The target is a histidine kinase-like ATPase domain from the Bacteroidota/Chlorobiota group.

Target sequence: MKYNISIKAEKKNLKKVRTFLENIFAQMQVPEVERNQLILVVDEILANLIIHSAKSDMQKDIDISLSENAGEVTFEIYDYNSPYFDLTQHEDANLQDLKKQKRKGGMGLTLVKNIMDEVEVSYEDNTNIWRLQKKLPFLILKKSKNTYE

Starting binder sequence: SFEEAVEILEEVLERPEDYDPKLLFSMFLFAFSIYRRKWLDADDEDDEEDEDEIEEKFEELVEIMRRFIKVLKKYSKEYYERAKQLFDMLIQ

All structures and binding effects described here are computed predictions, not experimental measurements.

The first candidate carries S26N. Binder S26, in helix 2, hydrogen-bonds to target Q37 through both backbone and side chain. For this binder, S26N is predicted to be about binding-neutral, and the starting design remains the parent sequence. N26 keeps only the backbone bond, while binder R37 gains a salt bridge to target E22, which may offset the loss.

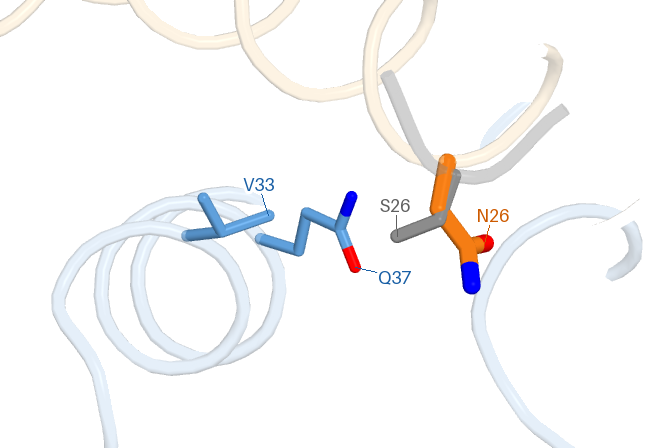
S26N beside target V33 and Q37, with the old side chain in gray, the new one in orange and target residues in blue. In every panel, a dashed line is a polar contact in that particular model; the description keeps to bonds found in a majority of the models.

D43R replaces a helix 2 aspartate that pairs with target K11 and lies against target K104. The D43R form is predicted to grip the target less tightly. R43 brings a positive charge close to K11, so attraction probably becomes repulsion.

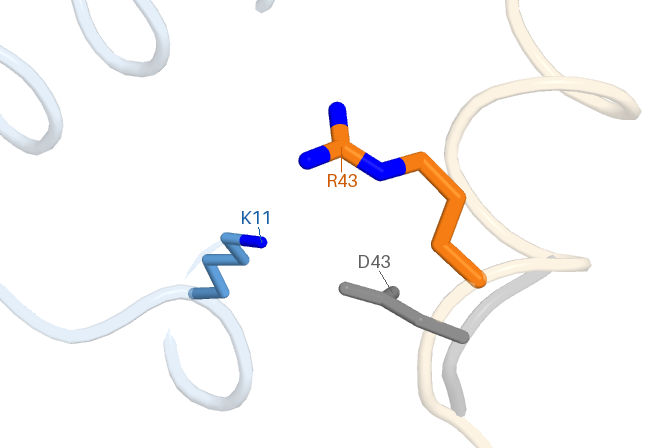
D43R near target K11, with the old binder superposed on the new pose.

In I34S/L40W/L86H, binder I34 grazes target N36, binder L40 contacts target K104, and binder L86, in helix 4, rests on target T110, L111 and N114. Modelling places this candidate far below the parent sequence. No reliable pose emerges, and the three effects cannot be separated.

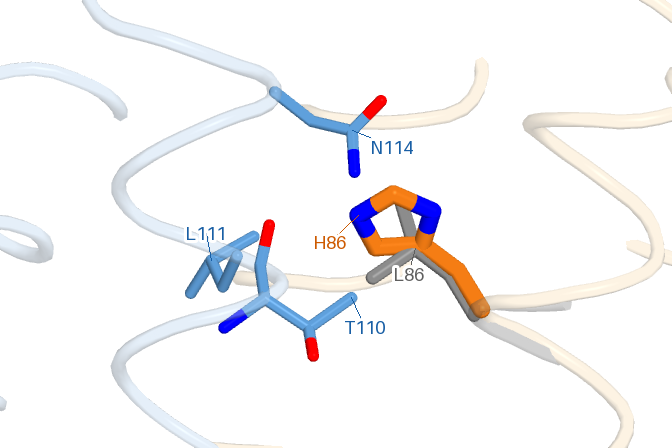
L86H superposed on the earlier pose, with target T110, L111 and N114.

L29E alters a helix 2 leucine that lies against target Q37. For this binder, L29E is predicted to hinder binding severely. The complex cannot be modelled with confidence, plausibly because a carboxylate is costly to bury near target L111 and I115.

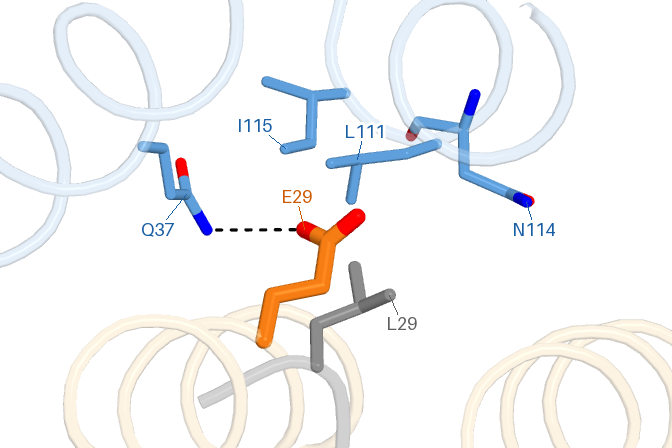
L29E with target Q37, L111, N114 and I115.

L86S shortens the leucine that covers target T110, L111 and N114. The L86S form is expected to hold the target less tightly. S86 hydrogen-bonds to N114, but this apparently does not repay the lost nonpolar contact.

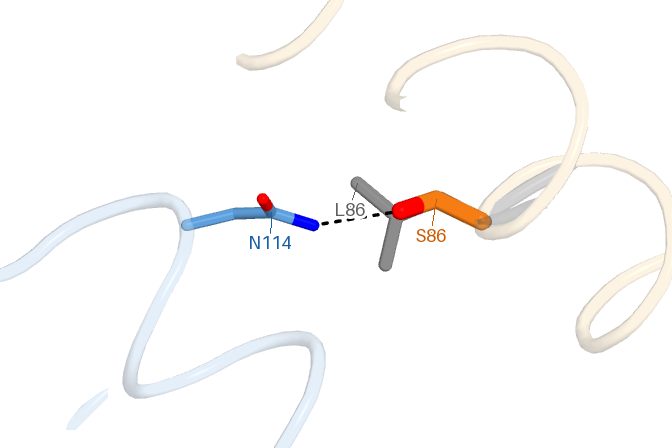
L86S beside target N114, with the old binder superposed on the new pose.

R37M/D43M/R82K changes three charged binder residues. R37 bonds to the backbone of target N36 and pairs with target D43, binder D43 pairs with target K11, and R82, in helix 4, hydrogen-bonds to target N114. The prediction places this candidate below the parent sequence. M37 lies against target N36, I39 and L40, but M43 and K82 only brush their former partners. The lost polar bonds may together outweigh the new packing.

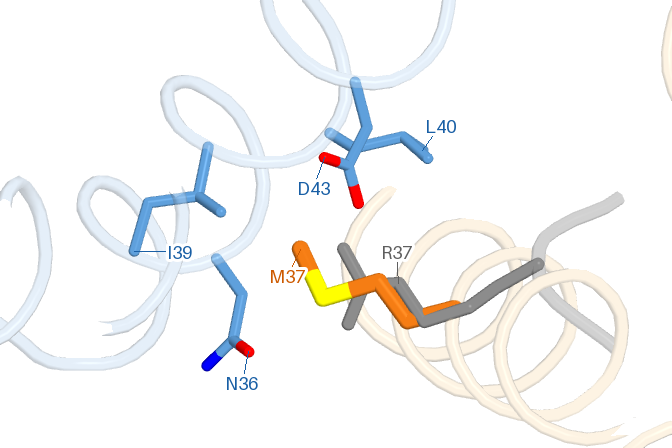
R37M with target N36, I39, L40 and D43.

R37V/R82A/Q85P replaces the same two arginines and a helix 4 glutamine that skims target T110. For this binder, the combination is predicted to hinder binding greatly. No dependable pose results. Neither valine nor alanine can supply arginine's polar bonds, and proline may distort the helix.

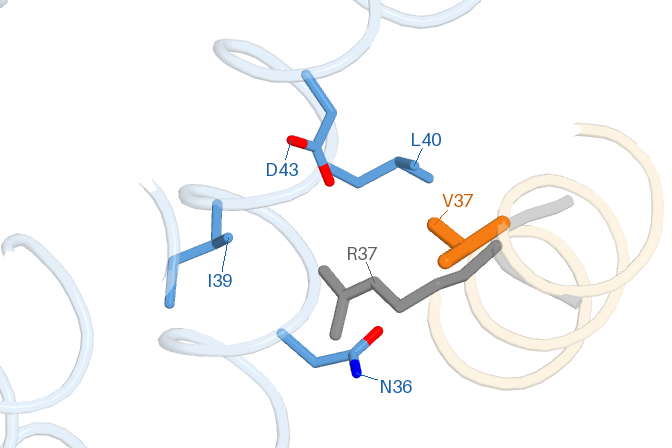
R37V superposed on the earlier pose, with target N36, I39, L40 and D43.

R36L/W39Y/A42E alters helix 2. Binder R36 pairs with target E44 and contacts target L40 and M107, while binder W39 and, faintly, A42 meet target K104. This form is computed to grip the target less tightly. L36 keeps the nonpolar contacts, Y39 reaches target L95, K99 and the R103 backbone, and E42 stays marginal. The salt bridges to target E44 and K11 both disappear, which may explain the decline.

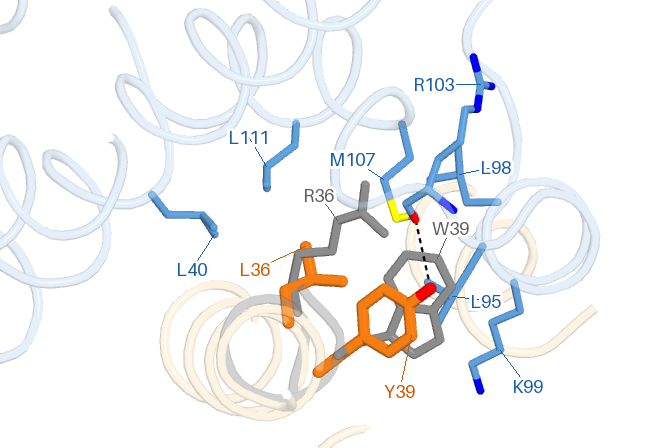
R36L and W39Y with target L40, L95, K99, R103 and M107.

F30G removes a helix 2 ring that lies against target V33 and N36. Modelling places F30G above the parent sequence, and it is carried forward. G30 makes little contact, but the pose shifts: binder L23 and M27 reach target F138, and binder L29 meets target I115. The ring may have obstructed this arrangement, which is favored despite losing the K11 salt bridge, the binder S26 side-chain bond and the contact of binder L86 with target T110.

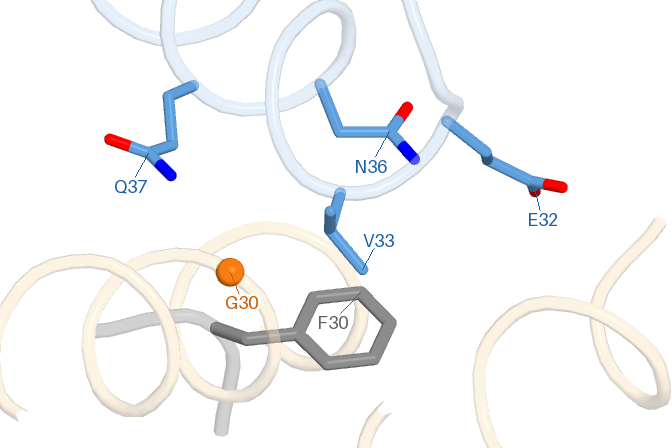
F30G with target E32, V33, N36 and Q37.

In F2I/L40R/R82Q, binder F2, in helix 1, grazes target E32, binder L40 lightly touches target R18, L40 and D43, and binder R82 bonds to target N114. For this binder, these mutations are predicted to hinder binding sharply. The pose is uncertain, so no single cause can be assigned.

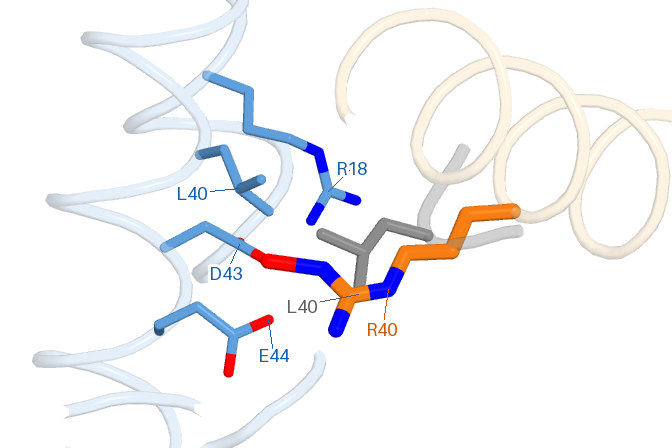
L40R with target R18, L40, D43 and E44.

R82T changes only the arginine that bonds to target N114. The R82T form is predicted to grip the target far less tightly. The model finds no trustworthy pose. Threonine is probably too short to reach N114, and this loss may also have contributed to the earlier declines involving position 82.

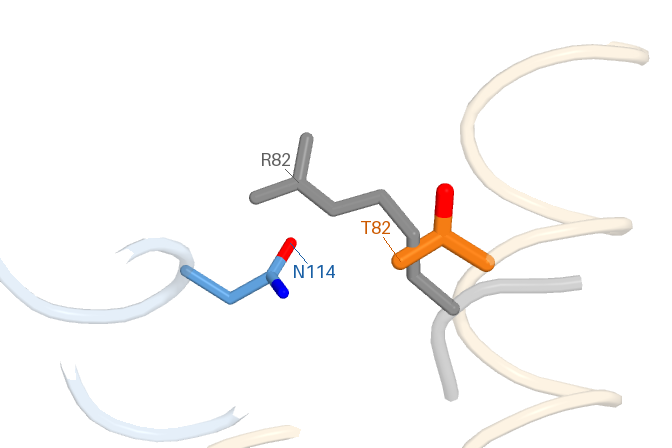
R82T near target N114.

S1H/R37Y/D88W affects three separate regions. The backbone of binder S1 bonds to target E32, and binder D88 skims target L95. Binder R37 pairs with target E22, bonds to target N36 and lies near target I39 and R18. The calculation places this candidate far below the parent sequence. No firm pose is available to explain this, although tyrosine cannot keep the salt bridge.

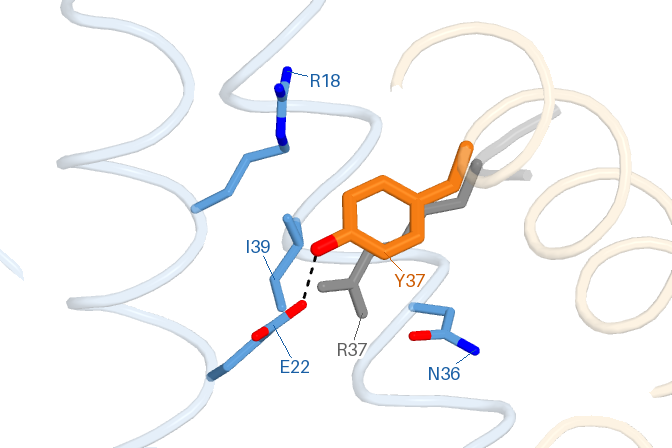
R37Y with target R18, E22, N36 and I39.

In D44Y/R82K/M89S, binder loop residue D44 pairs with target R18, binder R82 bonds to target N114, and binder M89, in helix 4, nestles against target L98, M107 and T110. For this binder, the set is expected to hinder binding heavily. The pose shifts, with Y44 against target K11, L14 and R18, and K82 and S89 making little contact. Losing a salt bridge, a hydrogen bond and a hydrophobic anchor together is the likely cause.

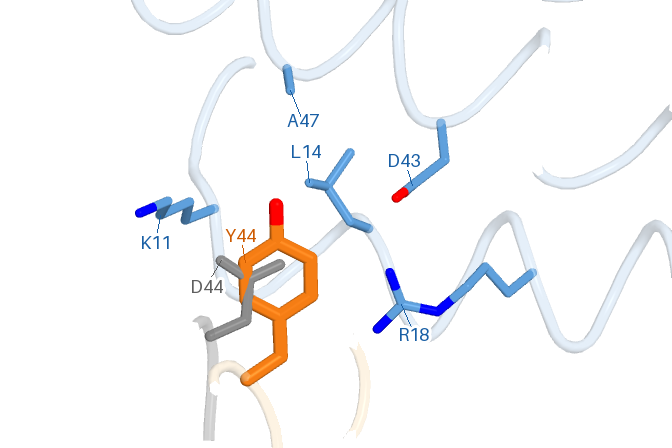
D44Y with target K11, L14 and R18, the old binder superposed on the new pose.

M27F/G30S/M89Y enlarges three binder residues. M27 contacts target V33 and F138, G30 lies just beside target V33 and Q37, and M89 meets target L98, M107 and T110. This form is predicted to hold the target much less tightly. Its placement is unresolved, and crowding at any of the three sites is possible.

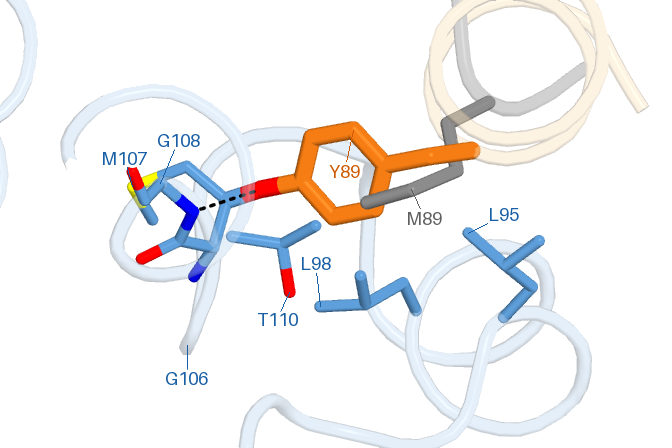
M89Y with target L95, L98, M107 and T110.

In Y19F/S26N/Q85F, binder loop residue Y19 has no stable target contact, the binder S26 backbone bonds to target Q37, and binder Q85 grazes target T110. Modelling places this candidate above the parent sequence, which it replaces. F19 brushes target L141, N26 adds hydrogen bonds to target Q37 and K134, and F85 rests on target N94 and L95. The new bonds and the aromatic contact could both contribute. S26N was about neutral alone, but that was before the pose shifted.

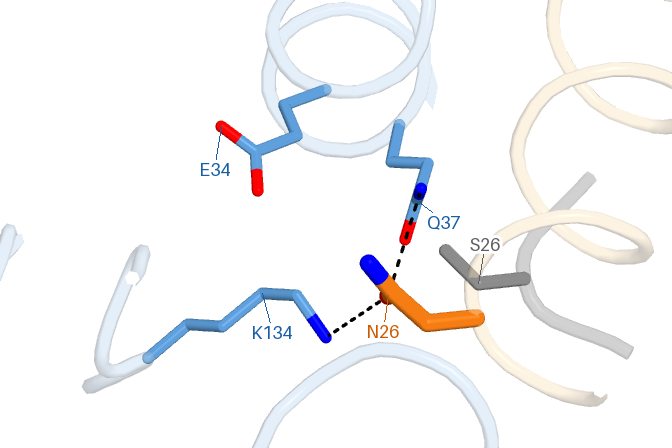
S26N with target E34, Q37 and K134.

In A5S/E7R/F32A, binder A5, in helix 1, contacts target E32, binder E7 has no lasting target contact, and binder F32, in helix 2, lies against target L40, M107 and L111. For this binder, the combination is predicted to help binding, and it becomes the parent sequence. S5 hydrogen-bonds to target N36, R7 stays clear of the target, and A32 only skims L111. The pose shifts again, bringing binder I8, N26 and L29 to target V33, E34 and N114, respectively. Removing the ring may permit this fit, but no mutation is isolated.

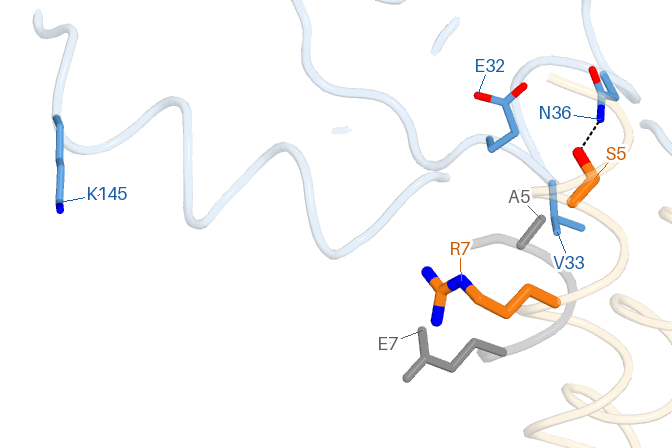
A5S and E7R with target E32, V33, N36 and K145.

I34A trims a helix 2 isoleucine that now lies against target N36. The I34A form is predicted to grip the target less tightly and is not kept. A34 makes no stable contact, and binder S33 loses target L40, suggesting that the larger side chain helps seat the helix.

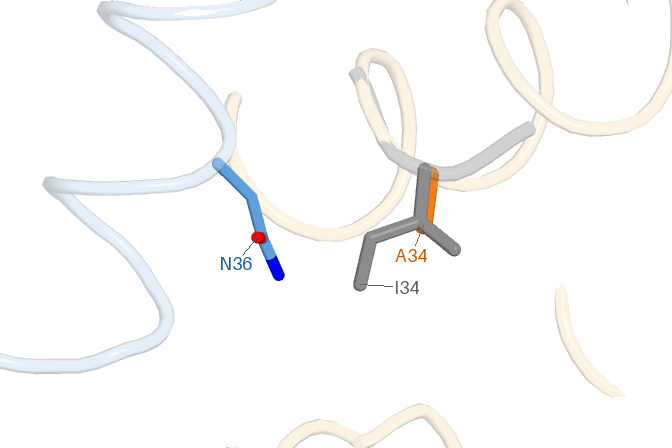
I34A near target N36.

The best design combines A5S/E7R/Y19F/S26N/F30G/F32A/Q85F. It has a confidently modelled interface and is predicted to bind far better than the starting design.

Final binder sequence: SFEESVRILEEVLERPEDFDPKLLFNMFLGAASIYRRKWLDADDEDDEEDEDEIEEKFEELVEIMRRFIKVLKKYSKEYYERAKFLFDMLIQ

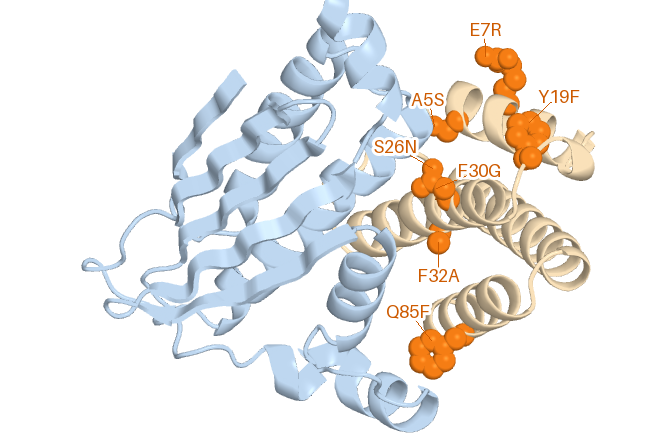
The final complex, with the target in pale blue, the binder in pale orange and side chains that differ from the start as orange spheres.

The predictions favor an interface carried by binder helices 2 and 4, with support from helix 1. They favor hydrophobic side chains at binder L29, I34 and L86, against target I115, N36 and L111, respectively, and a long arginine at binder position 82 to reach target N114. Single mutations support each of these. With less direct evidence, they favor binder F85 and M89 on the target patch around L95, L98 and M107, and hydrogen-bonding side chains at binder positions 5 and 26, facing target N36 and the E34/Q37 pair. Binder R36, R37 and D41 complement the charges of target E44, E22 and R18.

Small residues suit binder position 30 and possibly 32, where less bulk seems to allow a better fit. The predictions disfavor an acid at binder position 29, shorter side chains at 34, 82 and 86 and, at least in the starting pose, a positive charge facing target K11.